A tryptophan, flanked by a phenylalanine and leucines, marks a hydrophobic patch on the target, a YkgJ family cysteine cluster protein from unclassified Candidatus Bathyarchaeota. Facing it is a helical minibinder of 67 residues.

Target sequence: MKSENGGFSVIPLPWSYVNLWRCIGCGLCCINYDVVLNFDEWLRIVQRFGVGATRAGLNKLYLGKKPDGSCIFLSRIDGKYVCTLQDMKPIACKLWPFRILNWPKHGKAREALFNYKGRRLYVYIDPSCPGIRWGKPSSIMVNHVIPEFIEIALGIRKKQVHSTGRLLYSLDVRRKNSGLFAYRKM

Starting binder: MEKIFEKAIKSLDKNGFAALVYVQEEKKEKSKDPEKIERLIKILKRVFKEKFGEDFDEFIKKKEENQ

This is the structural model for those sequences.
Amino acid sequence: MKSENGGFSVIPLPWSYVNLWRCIGCGLCCINYDVVLNFDEWLRIVQRFGVGATRAGLNKLYLGKKPDGSCIFLSRIDGKYVCTLQDMKPIACKLWPFRILNWPKHGKAREALFNYKGRRLYVYIDPSCPGIRWGKPSSIMVNHVIPEFIEIALGIRKKQVHSTGRLLYSLDVRRKNSGLFAYRKM
Amino acid sequence: MEKIFEKAIKSLDKNGFAALVYVQEEKKEKSKDPEKIERLIKILKRVFKEKFGEDFDEFIKKKEENQ
């Protein structure tokens, strides 16, 4: 059984093994992942796109899938896969590939421990994401990337900088590059 | 909101109703406004009976016994 928190065939690894993470637009998470929705997310998606954009399973609500098994909101732009649901991106998608937990569910407690402003959290990453650069954590990873994901998980940050949203914004600016006035905002 | 919700759930199958009731019951336990959530649950059970001709609570009882 696939789980957003438990990884059926892949064991999540501690953040301390990761030098840096960024989305590279590969689309694998949108192709291989069942996206769980909370009720408020489900309702907003249904209101805008209809119930056919979602799917129900055993005691859970999910984003719908295309016939090929990929997420219904997955698109390909300039050779990169991006999510077209950026303004309504589910929390499960915002947090991927990280898992932010209150206890060391996936072991290696010392390696997964992250002290966020006095809170003891356990941070793991799904190693199937090709946007991972393995190694000793960088200053950017420790001071910016992980704190942002923690803040999103805790509900104290809404806007996400480290996501596929950056790719879509970059592509949108490139699309406007044919006009003399839009490119300078890059 | 309740009108849009009621319209949306009319196209669900039995398992979709079961999932929504489960999600609402879980949310109700943590909610600051459980009466609002209970109203949604009542809508779900009413529409289930209208659509399938079966009582929702009896359906869940049978489903749990078969699991």
């Amino acid at each position: 059984m696939k789980s957003e928190n438990g990884g059926f065939s892949v064991i999540p690894l501690p953040w301390s093994y990761v030098n840096l993470w960024r989305c590279i637009g590969c689309g694998l998470c949108c192709i291989n992942y069942d996206v769980v929705l909370n009720f408020d997310e489900w309702l907003r998606i249904v209101q805008r796109f209809g119930v056919g954009a979602t799917r129900a399973g055993l005691n859970k609500l999910y984003l719908g899938k295309k016939p090929d098994g990929s997420c219904i909101f997955l698109s390909r732009i300039d050779g990169k896969y991006v999510c077209t649901l950026q303004d309504m991106k589910p929390i499960a998608c915002k947090l991927w590939p990280f898992r932010i937990l209150n206890w060391p569910k996936h072991g290696k407690a010392r390696e997964a421990l992250f002290n966020y402003k006095g809170r003891r959290l356990y941070v793991y990453i799904d190693p199937s994401c090709p946007g991972i650069r393995w190694g000793k954590p960088s200053s950017i990873m420790v001071n910016h990337v992980i704190p942002e994901f923690i803040e999103i998980a805790l509900g104290i940050r809404k806007k996400q900088v480290h996501s596929t949203g950056r790719l879509l914004y970059s592509l949108d600016v490139r699309r406007k590059n044919s006009g003399l006035f839009a490119y300078r905002k890059m | 909101m309740e009108k849009i919700f009621e319209k949306a759930i009319k196209s669900l199958d039995k398992n979709g109703f079961a999932a929504l009731v489960y999600v609402q019951e879980e949310k109700k336990e943590k909610s600051k406004d459980p009466e609002k959530i209970e109203r949604l649950i009542k809508i779900l059970k009413r529409v289930f009976k209208e659509k399938f001709g079966e009582d929702f609570d009896e359906f869940i009882k049978k489903k749990e016994e078969n699991q």

All structures and binding changes here are computed, not measured in a laboratory. Each mutant is built on the template, the best binder so far, and substitutions always refer to the binder.

## Mutant 1

In helix 1, A8 grazes target W42, V46 and V51. In helix 2, A19 meets target N59, and L20 rests on target F39, W42 and L61. What do A8W, A19I and L20Q do?

Prediction: The calculation disfavors them and finds no reliable pose. Burying a polar glutamine in a hydrophobic patch may be one cost.

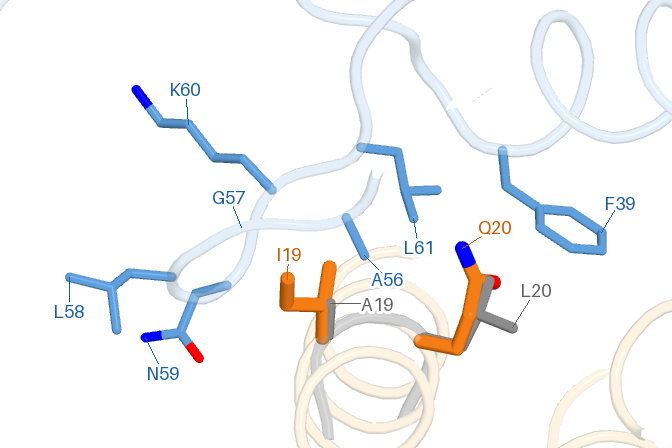
A19I and L20Q laid onto the template's pose, with old side chains gray, new ones orange and target residues, including F39, N59 and L61, blue. These views use one predicted model apiece and draw its polar contacts as dashes; the description keeps to bonds found in a majority of the models.

## Mutant 2

Binder V23 contacts target L61, and binder K27 forms a salt bridge with target D40. What if V23M and K27I accompany A8L, at the lightly engaged alanine?

Prediction: Predicted binding is reduced, and the binder's placement is uncertain. Isoleucine cannot pair with an aspartate's charge, which may contribute.

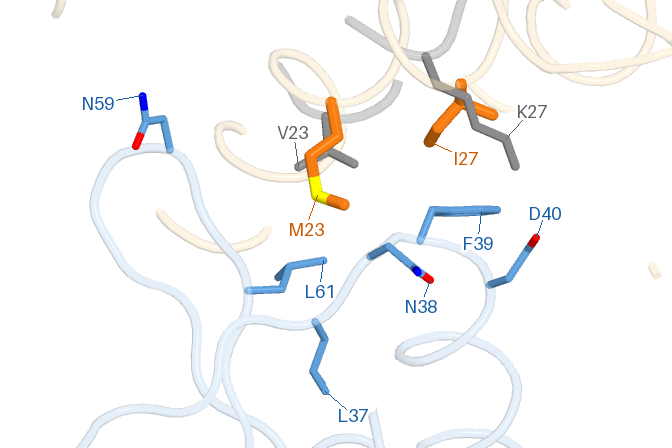
V23M and K27I near target F39, D40 and L61.

## Mutant 3

Binder Q24 lies against target F39. How do A8L and K27I fare alongside Q24Y instead?

Prediction: The predicted effect is negative, with no dependable pose. Suspicion falls on the two repeated substitutions, though neither is tested alone.

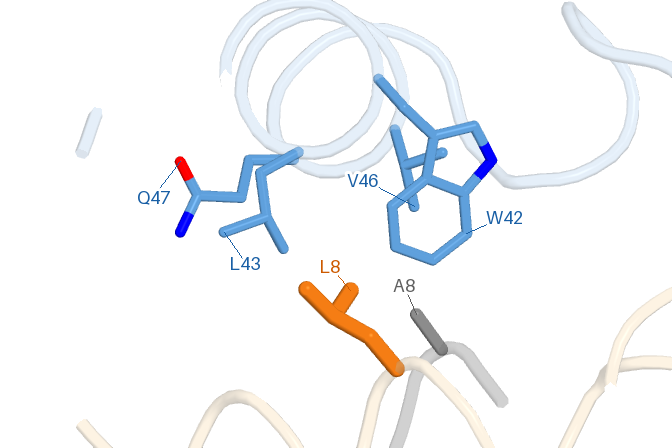
A8L beside target W42, L43, V46 and Q47.

## Mutant 4

Binder F5 nestles among target F39, W42 and L43, while L40, in helix 3, also reaches target F39. What follows from F5N and L40M, with V23L opposite target L61?

Prediction: This mutant is disfavored and cannot be placed confidently. A small, polar asparagine probably makes a poor replacement for an aromatic ring here.

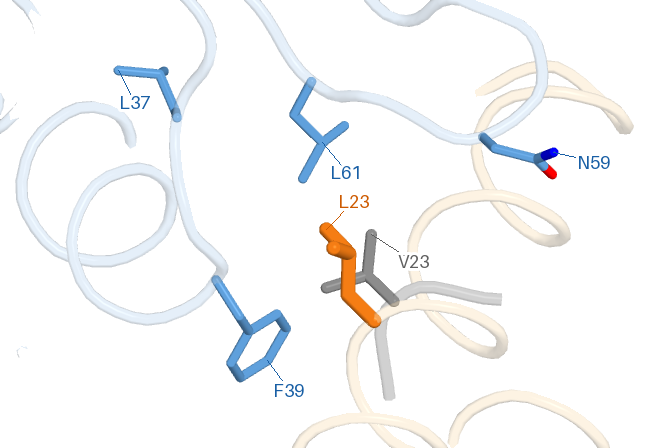
V23L near target F39, N59 and L61.

## Mutant 5

Binder S11, like A8, only brushes target V51. What happens with A8G and S11T, plus L20M on the hydrophobic patch?

Prediction: Predicted binding is reduced, and no clear arrangement emerges. Glycine may loosen helix 1 while offering no side chain for packing.

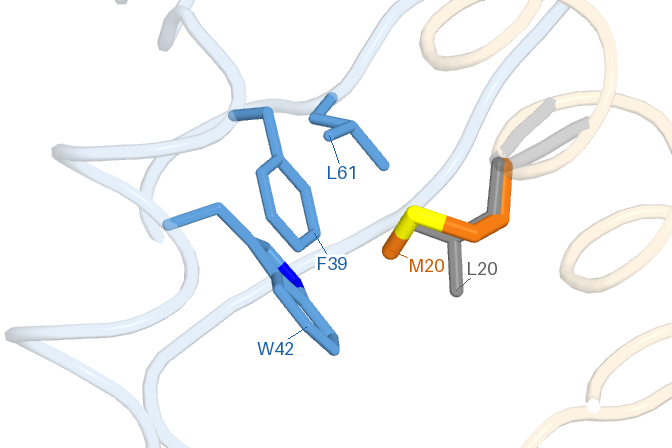
L20M overlaid on the template's pose, with target F39, W42 and L61.

## Mutant 6

Binder A19 touches target N59, and binder L40 touches target F39. What comes of enlarging one and shrinking the other with A19L and L40G?

Prediction: The calculation disfavors the pair, leaving the pose unresolved. Crowding at position 19 and lost packing at 40 are both plausible.

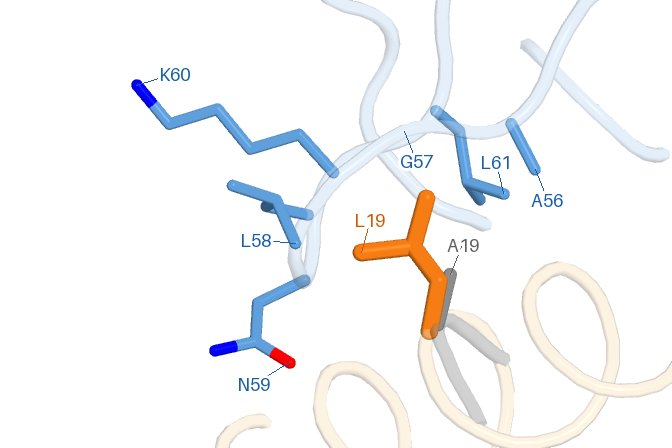
A19L on the template's pose, beside target A56 through L61.

## Mutant 7

Binder Y22 leans on target N59, while binder A8 and L20 both face target W42. How does the combination A8V, L20V and Y22A perform?

Prediction: Predicted binding is greatly improved, and this becomes the template. V8 packs against target W42, V46 and Q47, while V20 and A22 keep their predecessors' partners. A little more bulk at 8 and less on helix 2 may let the helices seat better, but the credit cannot be divided.

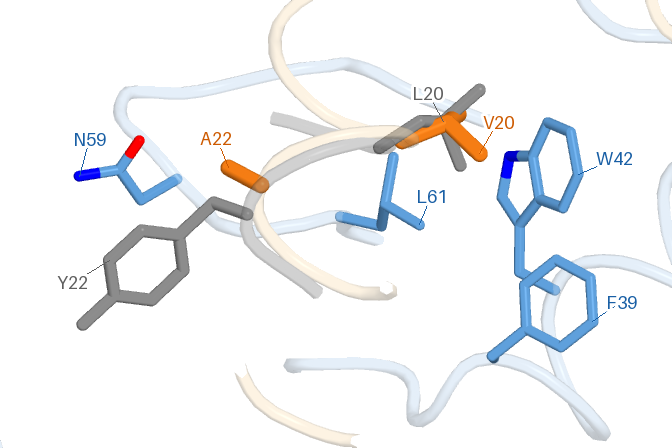
L20V and Y22A with target F39, W42, N59 and L61.

## Mutant 8

Binder I9 skims target W42, and binder G16 skims target A56. What is the effect of I9A and G16T?

Prediction: The predicted effect is positive, and both are carried forward. A9 has no lasting contact, but T16 settles against target A56. Binder A19 gains target L61, while binder S11 loses its packing on target V51. Replacing glycine may add useful surface or steady helix 2.

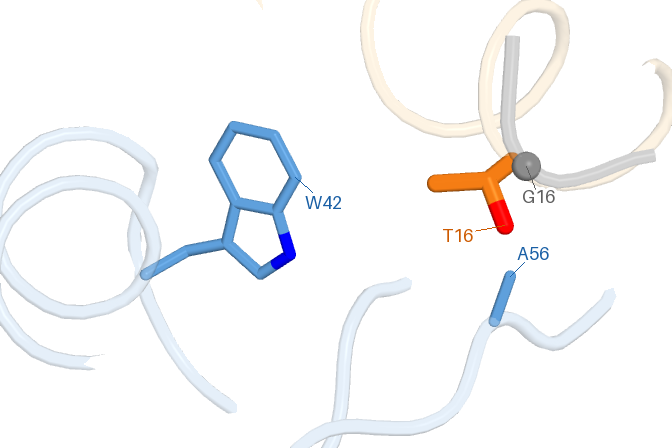
G16T beside target W42 and A56.

## Mutant 9

Binder A19 and V23 share target L61, V23 also meets target F39, and the binder's terminal Q67 grazes target L58. What do A19H, V23I and Q67Y bring?

Prediction: They are strongly disfavored by the calculation. H19 spreads over target A56 through N59 and hydrogen bonds to N59, I23 meets target N59, K60 and L61, and Y67 finds no steady partner. Binder V20 loses target F39 and L61, and binder A22 loses target N59, suggesting that the new contacts come at the expense of central packing.

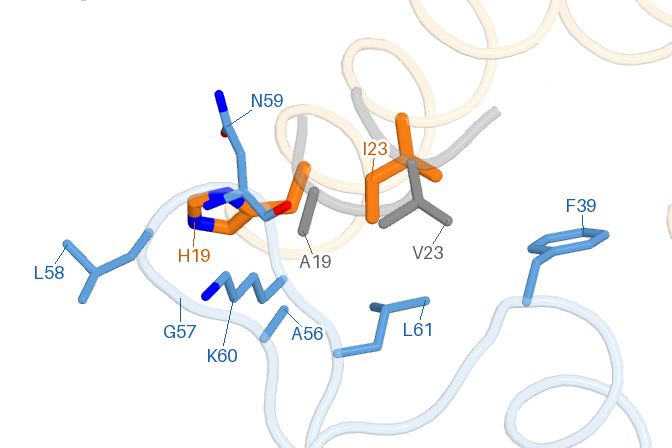
A19H and V23I with target F39 and A56 through L61.

## Mutant 10

Binder I4 contacts target Q47, T16 contacts target A56, and V20 occupies the central patch. Where do I4V, T16V and V20N lead?

Prediction: Predicted binding is sharply reduced, without a trustworthy pose. As with glutamine earlier, an amide at position 20 probably suits its nonpolar surroundings poorly.

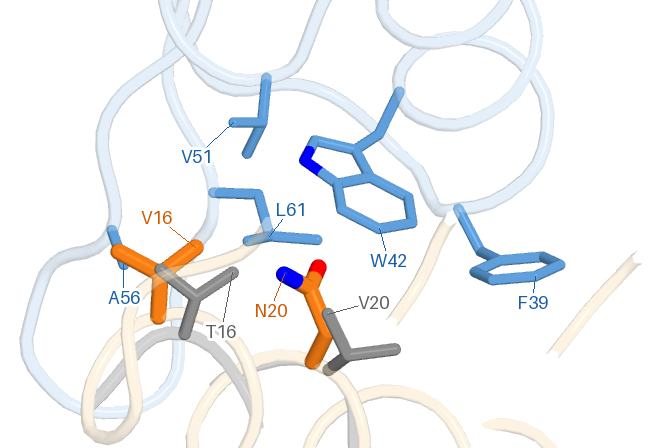
V20N and T16V on the template's pose, near target F39, W42, A56 and L61.

## Mutant 11

What if V20L restores the original leucine against target F39, W42 and L61, together with I4L beside target Q47?

Prediction: The predicted effect is strongly negative. Both leucines keep those partners, but binder V23 loses target F39, and the salt bridge to target D40 disappears. The longer side chain at 20 may prop helix 2 away from the surface.

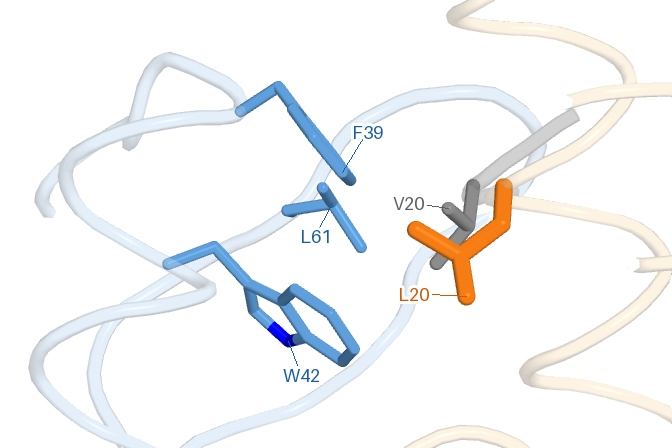
V20L among target F39, W42 and L61.

## Mutant 12

Binder V8 now sits against target W42, L43 and V46. How does V8P fare with I4M and V20I, at the two positions just examined?

Prediction: The calculation heavily disfavors this set. M4 adds target L43 and a backbone hydrogen bond to target Q47, I20 keeps the central contacts, and binder F5 gains target W42. However, P8 retains only target V46, and helix 2 loses the salt bridge and packing at A19 and V23. Proline may distort helix 1, and isoleucine may crowd the center.

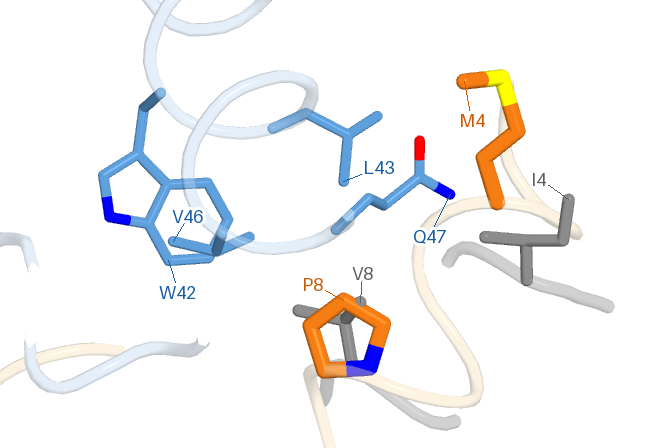
V8P and I4M with target W42, L43, V46 and Q47.

## Mutant 13

Binder M1 touches target L43, I4 touches target Q47, and F5 touches target F39 and L43. What results from M1W, I4A and F5M?

Prediction: Predicted binding is reduced. W1 makes no stable contact, A4 scarcely reaches target Q47, and M5 lies on target F39 and W42. Binder V23 also loses target F39. Leaving target L43 less covered may be part of the cost.

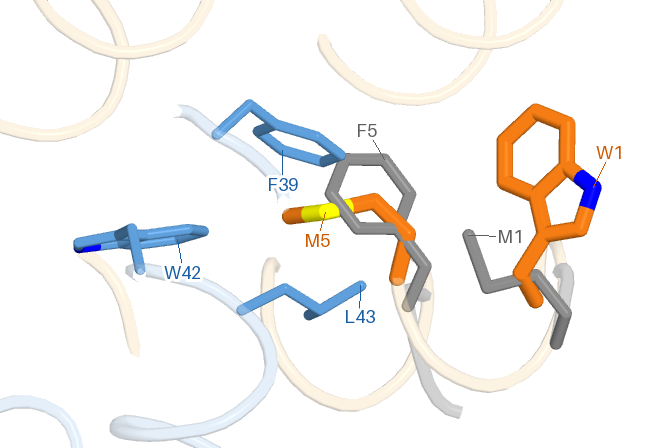
F5M and M1W near target F39, W42 and L43.

## Mutant 14

The binder's loop residue L12 covers target W42 and V51, A19 meets target L61, and L40 meets target F39. What about the aromatic substitutions L12Y, A19F and L40F?

Prediction: The predicted effect is large and negative, and no convincing complex forms. The rings may be too bulky for these spaces.

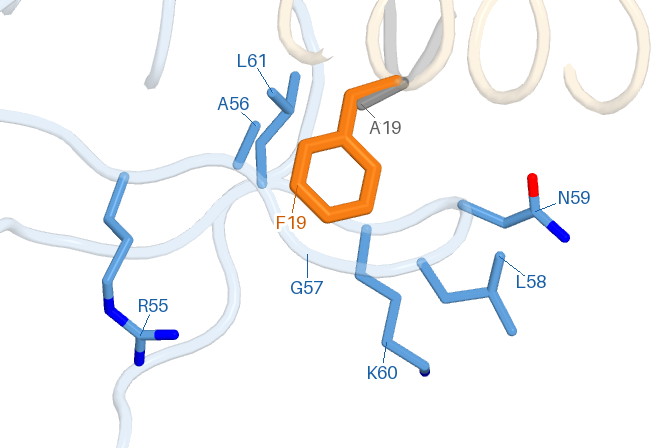
A19F overlaid on the template's pose, beside target R55 through L61.

## Mutant 15

Binder T16 rests on target A56, while binder Q24 and L40 both contact target F39. What do T16I, Q24V and L40H change?

Prediction: Predicted binding is greatly reduced. I16 only brushes target W42, V51 and A56, V24 keeps target F39, and H40 has no persistent contact. Losing the hydrophobic support of helix 3 is a plausible cause.

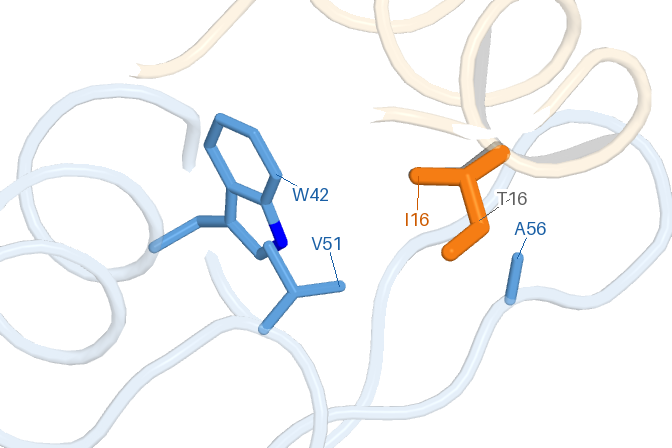
T16I near target W42, V51 and A56.

## Mutant 16

Binder I4 lies on target Q47, S11 grazes target V51, and Q24 adjoins target F39. How are I4E, S11L and Q24L received?

Prediction: The calculation favors them, and they join the template. E4 and L11 only lightly touch their respective neighbors, and binder T16 loses its packing on target A56. L24 stays on target F39, whose ring may prefer leucine to a polar amide, although the contacts alone do not explain the gain.

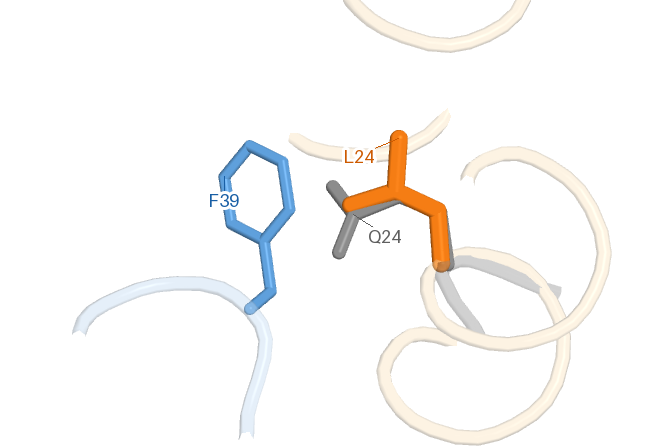
Q24L beside target F39.

## Mutant 17

Binder L11 skims target V51, A22 meets target N59, and L24 covers target F39. What follows from L11V, A22G and L24K?

Prediction: This mutant is strongly disfavored, and its pose is unreliable. Glycine may weaken helix 2, and lysine brings a charge to a position that faced an aromatic ring.

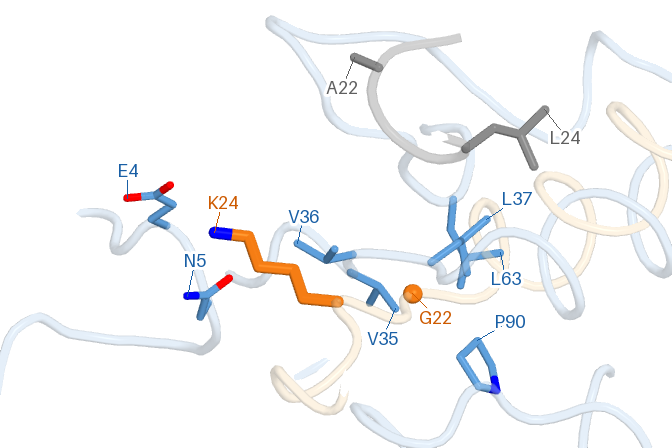
L24K and A22G laid onto the template's pose, with target residues including V35, V36, L37 and L63.

## What the target wants

Mutant 16 is the best design overall, with a confidently modelled interface and predicted binding far above the start. It carries I4E, A8V, I9A, S11L, G16T, L20V, Y22A and Q24L.

Final binder: MEKEFEKVAKLLDKNTFAAVVAVLEEKKEKSKDPEKIERLIKILKRVFKEKFGEDFDEFIKKKEENQ

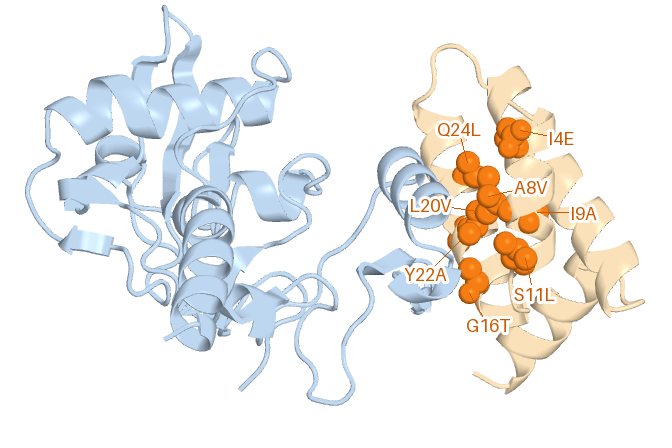
The final complex, with the target pale blue, the binder pale orange and side chains that differ from the start as orange spheres.

Because substitutions always come in groups, preferences at single positions are inferences. The predictions favor closely fitted hydrophobic cover for target F39, W42, L43 and L61. Binder F5, V8 and L12 supply one side, V20, V23 and L24 the other, and L40 supports them from helix 3. At the edges, they favor small alanines at binder positions 19 and 22, facing target L61 and N59, and a positive K27 to pair with target D40.

The calculation disfavors mutants that enlarge binder positions 19 or 23, put polar side chains at 5 or 20, place glycine, proline or a bulky residue at 8, or replace K27 or L40. At the center it favors moderate size, with valine at both 8 and 20.